The target was a DUF86 domain-containing protein from Bacillota.

Target sequence: MVKAEVLRKRLEQMNASLNKIKRYKDISLDEFISDDIIQDVVEYNLFIAINMMADIATHIVIDEQLGSVNSMGDAFEILCQKGYISKEEVSLYKNMIGFRNILSHEYVKINKELVYSVAKNNIVDFQKFILFVHENFM

Starting nanobody, numbered sequentially along the chain: ELQLVESGGGLVQAGGSLTVSCAASGRTSSILIMGWSRQAPGKERELVAVILGDDLTGYADTVKGRFTISRDNAKNTLYLQMNSLKPEDTAMYYCAAHLEDDLEREYWGQGTQVTVSG

Computed backbone of the complex, before any changes:
């Protein structure tokens, strides 16, 4: 059984990072691309949010004894196999892990348009994951 | 190991539409991110659009709202639908990809020429 306290701390960090990103939800692409401080805030907090999401999923799989986790994406696959999340959700969460890897490789121009799109359109997907964890493991 | 081949370029009138394609072969299952870049004569190559997986996309300001990137994973083909074309869109269009196990290496196609008249 995974301890709710362990999950709660990580969910709180995830929520805090998402809230910092949401402060910029109305910014234009031109404003985002021209302001490297805003870029740094959004990119860092997306990186934290994705890392917390993957860490939470891994804790759940290990502590509920659902399977073995060898890579960051394995936890989501196992959750899908056990019927907790859909195949569409797994695909998106694994794409987010791939996106997190891009953030660490300094693709300045390519990353900025993609970063803006994720910050604008995909915060809801992190929030759905948070709700899923609250409903099933808290 | 990964090969990219663009097609579909040509001459089009201003205001027109064109779709360019990029067929991927080889290590296609390892592709993490794909994109389109373009290079006009005398200018530096610039990013046009990027897609990660099949649904996370980004666009340069100069093309947002007019161009759409998409990927057909079953055919291993990347597309760029270009609408409302302008003479400024005239360029050689290049397909690019990065593999998840070697993100620092870029794979490029040979390019396909798009020429917008008027």
């Amino acid at each position: 059984m995974v301890k709710a306290e362990v999950l709660r701390k990580r969910l709180e960090q995830m929520n805090a990072s998402l809230n910092k990103i949401k402060r910029y939800k109305d910014i234009s692409l031109d404003e985002f691309i021209s302001d490297d401080i805003i870029q740094d805030v959004v990119e860092y907090n997306l990186f934290i949010a994705i890392n917390m999401m993957a860490d939470i999923a891994t804790h759940i799989v290990i502590d509920e004894q659902l399977g073995s986790v060898n890579s960051m994406g394995d936890a989501f696959e196992i959750l899908c196999q056990k019927g907790y999340i859909s195949k569409e959700e797994v695909s998106l969460y694994k794409n987010m892990i791939g996106f997190r890897n891009i953030l660490s490789h300094e693709y300045v121009k390519i990353n900025k348009e993609l970063v803006y799109s994720v910050a604008k359109n995909n915060i809801v997907d992190f929030q759905k994951f948070i709700l899923f964890v609250h409903e099933n493991f808290m | 190991e990964l090969q990219l081949v663009e097609s579909g370029g040509g001459l089009v009138q201003a205001g027109g539409s064109l779709t360019v394609s990029c067929a991927a072969s080889g290590r296609t299952s390892s592709i993490l991110i794909m994109g389109w870049s373009r290079q006009a004569p005398g200018k530096e190559r610039e990013l046009v659009a990027v897609i990660l997986g099949d649904d996370l996309t980004g666009y340069a300001d100069t093309v947002k709202g007019r161009f759409t990137i998409s990927r057909d994973n079953a055919k291993n083909t990347l597309y760029l639908q270009m609408n409302s074309l302008k003479p400024e869109d005239t360029a050689m269009y290049y397909c690019a990809a990065h593999l998840e196990d070697d993100l620092e290496r870029e794979y490029w196609g040979q390019g396909t020429q798009v020429t917008v008249s008027g």

Every structure and binding outcome described here was computed rather than measured.

## Design 1: D55S

The CDR2 edit D55S was predicted to improve binding. Serine kept the hydrogen bond that aspartate had made to target Asn95, while binder Ile33 lost its contact with target Ile102. A small, uncharged polar group may suit this site, although the contacts did not explain the gain. This design became the template for further edits.

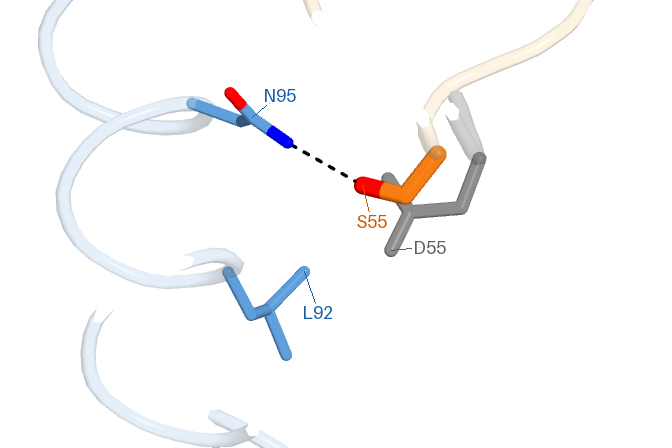
D55S beside target Leu92 and Asn95, with the old side chain in gray, the new one in orange and target residues in blue. Each close-up shows one of several predicted models, with close polar atoms joined by dashes; the text counts only contacts that most of the models share.

## Design 2: L52I and L103Y

With L52I in CDR2 and L103Y in CDR3, the design ranked far worse than the template. Binder Leu52 had rested against target Asn95, Gly98, Phe99 and Leu114, and binder Leu103 against target Ile102, His105 and Val108. The variant could not be placed reliably, so the effects of altered branching and a larger ring remained unresolved.

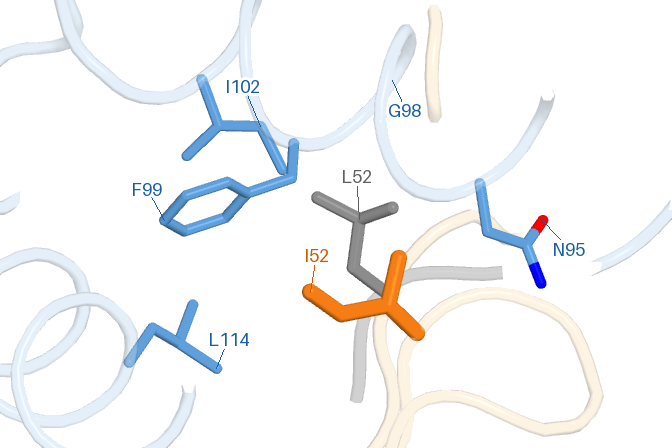
L52I among target Asn95, Gly98, Phe99, Ile102 and Leu114.

## Design 3: L32V, S55T and T57L

Together, L32V, S55T and T57L were expected to hurt binding greatly. In the template, Leu32 of CDR1 covered target Gly98 and Ile102, Ser55 hydrogen-bonded to target Asn95, and the Thr57 backbone bonded to target Ser117. Valine may have been too short at position 32, but without a dependable model no single edit could be blamed.

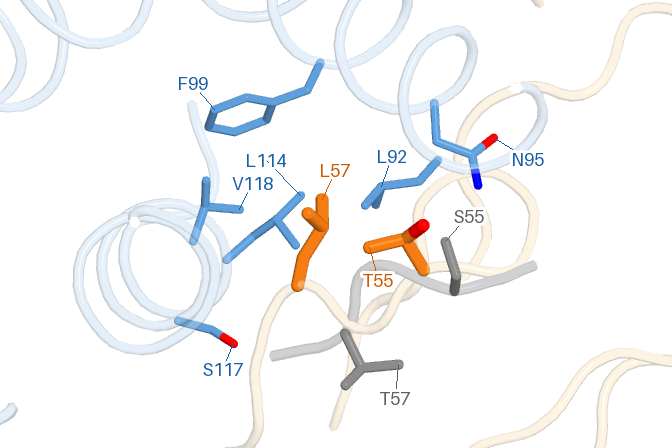
T57L and S55T, overlaid on the template's pose, near target Asn95, Leu114 and Ser117.

## Design 4: L52V, L103M and E104M

The combination of L52V, L103M and E104M scored far below the template. It shortened the side chain facing target Phe99 and put flexible methionines in CDR3, where Leu103 and Glu104 had both touched target His105 and Glu104 had also reached target Tyr107. No credible binding arrangement emerged to show which change mattered.

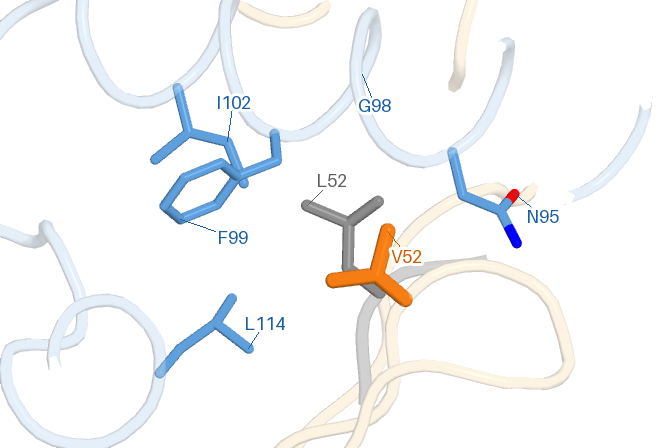
L52V with target Asn95, Gly98, Phe99, Ile102 and Leu114.

## Design 5: I33K and T57L

Pairing I33K in CDR1 with T57L in CDR2 gave a design that ranked better. Binder Ile33 had only grazed target Leu114, whereas the longer, polar lysine formed a hydrogen bond to target Asn111. Position 57 kept its bond to target Ser117, which used the binder's backbone and did not need the threonine hydroxyl. Both edits entered the template.

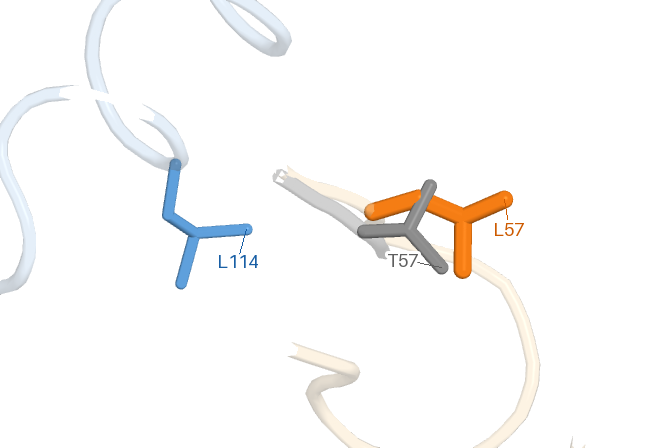
T57L next to target Leu114.

## Design 6: K33L

On its own, K33L was predicted to impair binding severely. The hydrogen bond to target Asn111 disappeared, and binder Leu33 and Leu52 both gained contact with target Ile102. In this template, the added nonpolar contact apparently did not make up for the polar one, and lysine was retained.

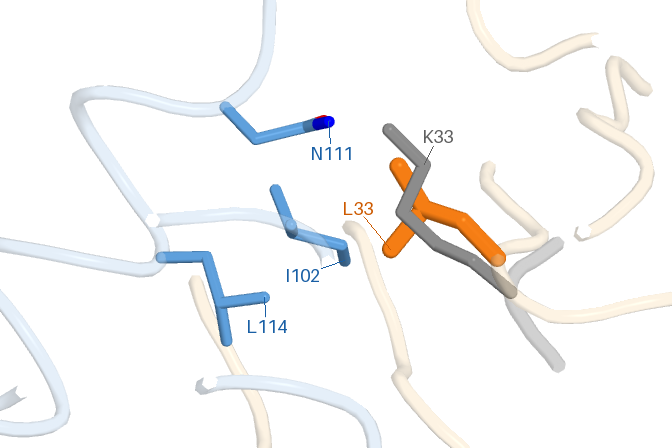
K33L near target Ile102, Asn111 and Leu114.

## Design 7: G53I, S55D and L103Y

A design carrying G53I, S55D and L103Y ranked far worse. Binder Gly53 had lain at the fringe of target Asn95, the partner of binder Ser55, so the edits brought both bulk and charge to that spot. Tyrosine also replaced the leucine against target Ile102 and His105. Crowding was plausible, but the modelled complex was too uncertain to show it.

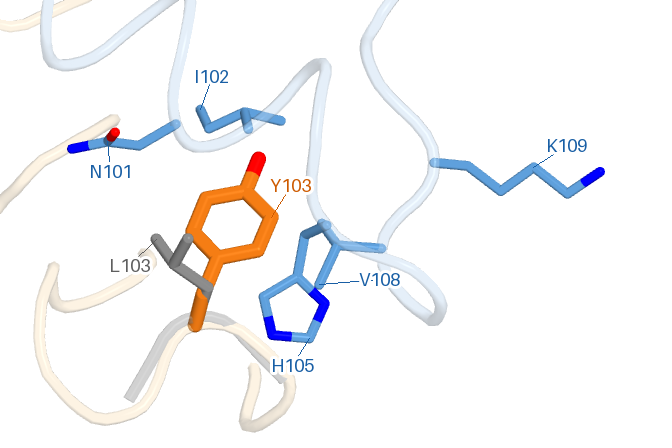
L103Y, superimposed on the template's pose, near target Asn101, Ile102, His105 and Val108.

## Design 8: L57T and H98R

L57T and H98R together scored far below the template. The backbone bond from position 57 to target Ser117 survived. In CDR3, Arg98 reached target Val108, where histidine had made no lasting contact, but Glu104 lost its hold on target Tyr107. That loss or the return to threonine may have contributed, and neither edit was kept.

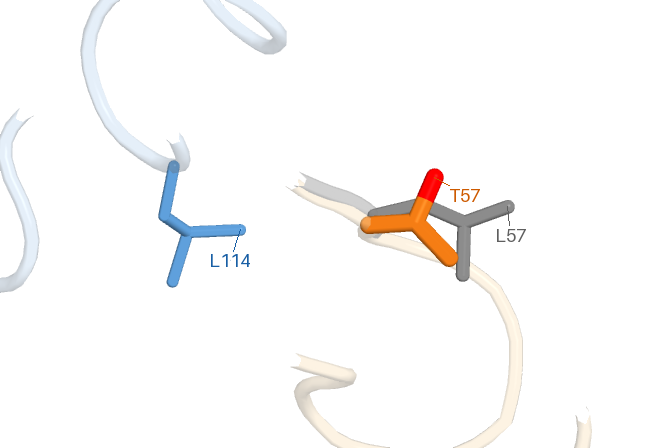
L57T alongside target Leu114.

## Design 9: K33L, L56F and H98R

The set of K33L, L56F and H98R was expected to help. Binder Leu56 had touched target Asn95, Met96 and Val118, and the broader phenylalanine ring extended this to Leu92 and Asn122 on the target's helices. Binder Arg98 met target Val108, and binder Ser55 settled against target Asn95. Meanwhile, position 33 gave up its bond to target Asn111, and binder Leu52 lost contact with target Gly98.

Because K33L alone had been unfavorable, the gain probably came from one or both of its companions. All three edits passed into the template.

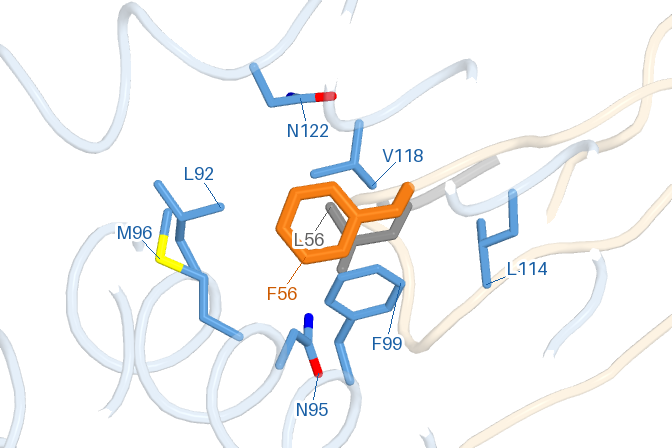
L56F among target Leu92, Asn95, Met96, Val118 and Asn122.

## Design 10: L52A and E104Q

Introducing L52A with E104Q was predicted to impair binding sharply. Alanine removed most of the side chain that had met target Asn95, Phe99 and Leu114, while glutamine removed the charge beside target His105 and Tyr107. A gap at position 52 was a reasonable explanation, though no reliable structure supported it.

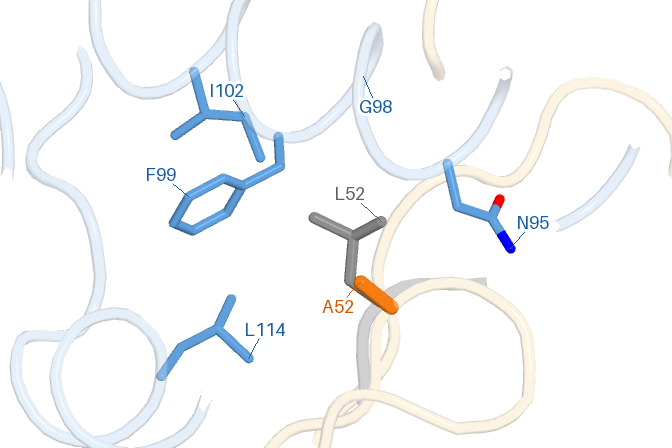
L52A, laid over the template's pose, with target Asn95, Phe99 and Leu114.

## Design 11: V50N and E104W

The V50N and E104W variant ranked far worse. Val50 in CDR2 had lain against target Asn111 and Leu114, and binder Glu104 against target His105 and Tyr107. Burying an amide beside leucine or fitting a bulky indole against the target loop could each have been costly, but the binder's placement was uncertain.

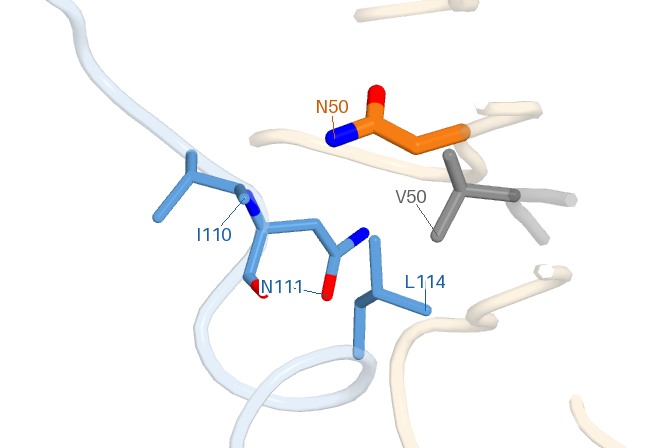
V50N near target Ile110, Asn111 and Leu114.

## Design 12: L52N

The single edit L52N scored far below the template and left no convincing complex. Asparagine is close to leucine in size, but its amide needs hydrogen-bond partners that the side chains of target Phe99 and Leu114 cannot readily supply. Along with the earlier isoleucine, valine and alanine variants, which all carried other edits, this suggested a need for leucine's nonpolar character and perhaps its shape.

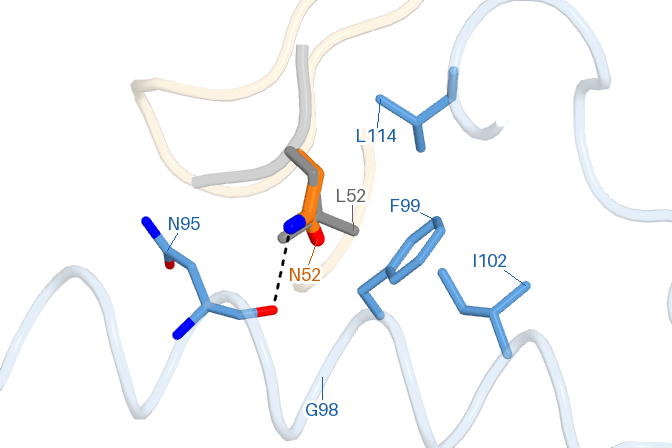
L52N facing target Asn95, Phe99 and Leu114.

## Design 13: S55V

S55V was expected to hurt binding substantially. Valine still leaned on target Asn95 but lacked the hydroxyl to bond with it. Since both serine and aspartate had made that hydrogen bond, its loss was the likely cause.

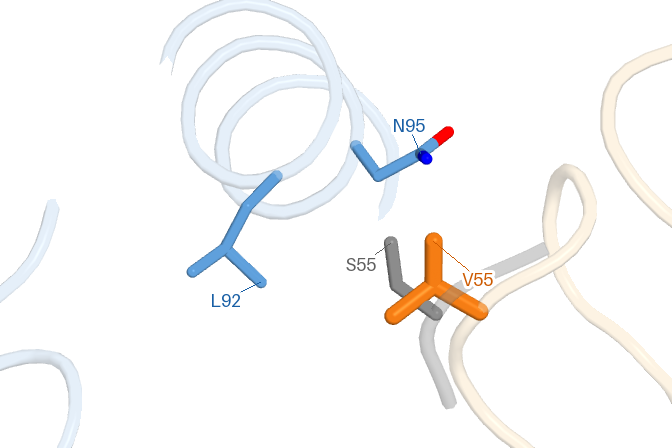
S55V beside target Leu92 and Asn95.

## Design 14: F56L, R98Q and D102N

With F56L, R98Q and D102N, the design ranked worse. Binder Leu56 held target Asn95 and Met96 but fell short of target Leu92, Val118 and Asn122, and binder Gln98 only brushed target Val108. Binder position 102 made no stable contact in either form. Elsewhere, binder Leu103 picked up target Val108, and binder Ser55 sat less snugly on target Asn95. Reduced coverage at positions 56 and 98 may have accounted for the decline.

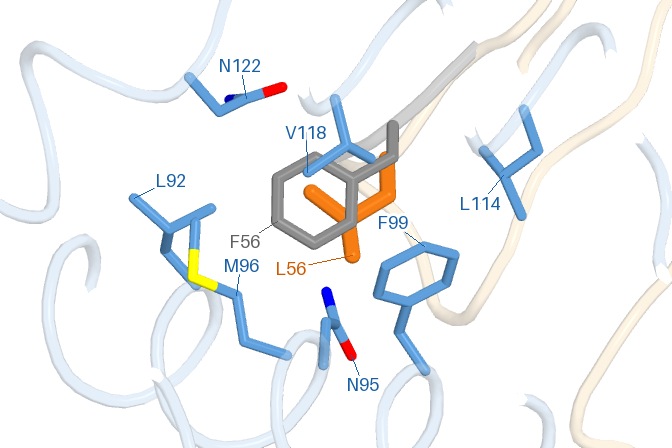
F56L with target Leu92, Asn95, Met96, Val118 and Asn122.

## Design 15: R98L

R98L alone was predicted to impair binding markedly. Leucine scarcely reached target Val108, on which arginine had rested, and binder Leu103 lost contact with target Ile102. Arginine's length therefore seemed more useful here than a purely nonpolar side chain, even opposite a valine.

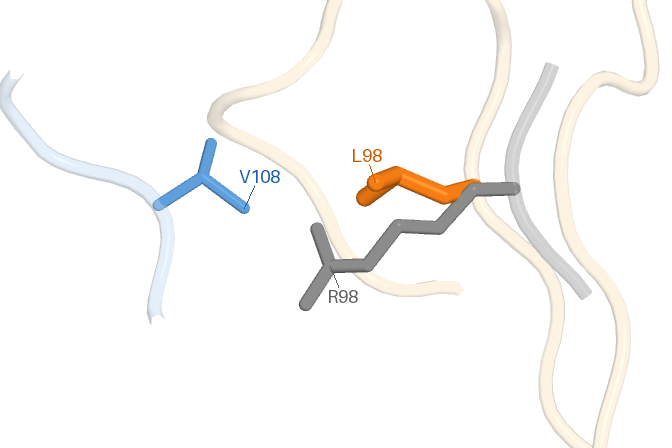
R98L next to target Val108.

## Design 16: L52H and E104F

The pair L52H and E104F scored far below the template. A polar ring replaced the leucine against target Phe99 and Leu114, and a nonpolar ring replaced the glutamate beside target His105 and Tyr107. The result fitted a preference for leucine at position 52, although no trustworthy pose emerged and the edits could not be separated.

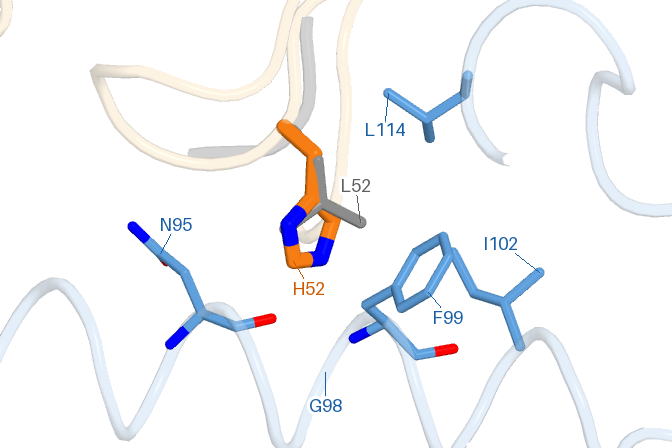
L52H, placed on the template's pose, among target Asn95, Phe99 and Leu114.

## Design 17: L32W, S55V and L57G

Combining L32W, S55V and L57G was expected to hurt considerably. Tryptophan added bulk where leucine had fitted against target Gly98 and Ile102, and glycine may have loosened the backbone that bonded to target Ser117. The new contacts could not be modelled with confidence, but S55V had already been costly by itself.

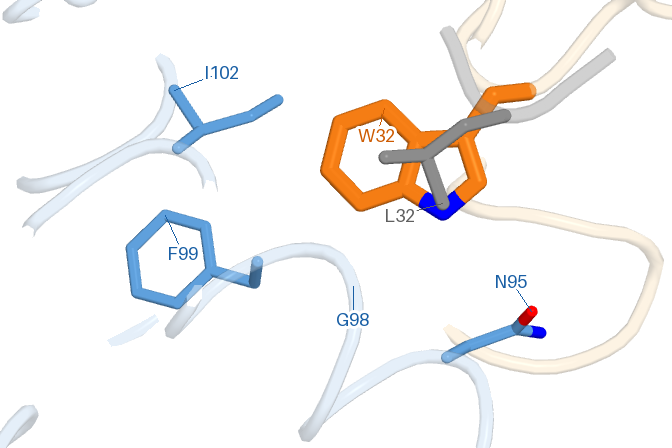
L32W near target Asn95, Gly98, Phe99 and Ile102.

## Design 18: L57G, Y59F and R98S

The design with L57G, Y59F and R98S ranked far worse, and the binder shifted on the target. The backbone bond to target Ser117 passed from binder position 57 to Gly58, binder Ser98 barely reached target Val108, and position 59 remained peripheral. Binder Leu33 and Phe56 gained target Ile110 and Phe99, respectively, but binder Leu32, Val50 and Ser55 lost their packing against target Gly98, Asn111 and Asn95. The rearranged interface was apparently a poorer fit.

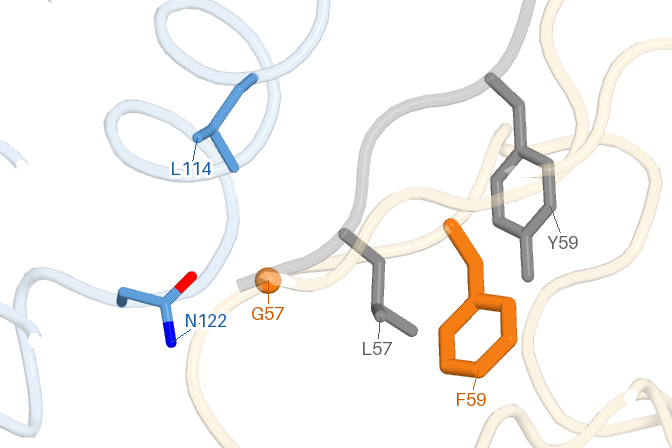
L57G and Y59F with target Leu114 and Asn122.

## The resulting nanobody

Design 9 was the best overall and ranked far better than the start, from which it differed by I33L, D55S, L56F, T57L and H98R. Its interface was predicted with confidence.

Final sequence: ELQLVESGGGLVQAGGSLTVSCAASGRTSSILLMGWSRQAPGKERELVAVILGDSFLGYADTVKGRFTISRDNAKNTLYLQMNSLKPEDTAMYYCAARLEDDLEREYWGQGTQVTVSG

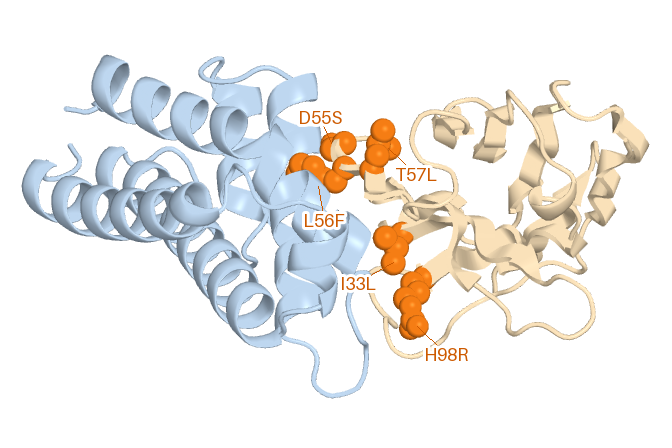
The final complex, with the target in pale blue, the binder in pale orange and side chains that differ from the start as orange spheres.

The predictions favored a binder whose CDR2 covered the target's helices, with leucine at 52 against target Phe99 and Leu114 and a broad aromatic ring at 56 reaching target Leu92, Met96 and Val118. They also favored a small hydrogen-bonding residue at 55 for target Asn95, and leucine at 57 with its backbone bonded to target Ser117. In CDR3, the long Arg98 reached target Val108, while Leu103 and Glu104 lay along the target loop bearing His105 and Tyr107. These last two, like binder Leu32 and Val50, were never edited alone, so their requirements were less certain.

The clearest changes to avoid were a polar residue at 52, loss of hydrogen bonding at 55 and a shorter side chain at 98. Replacing lysine with leucine at 33 was tolerated only in the company of binder Phe56 and Arg98.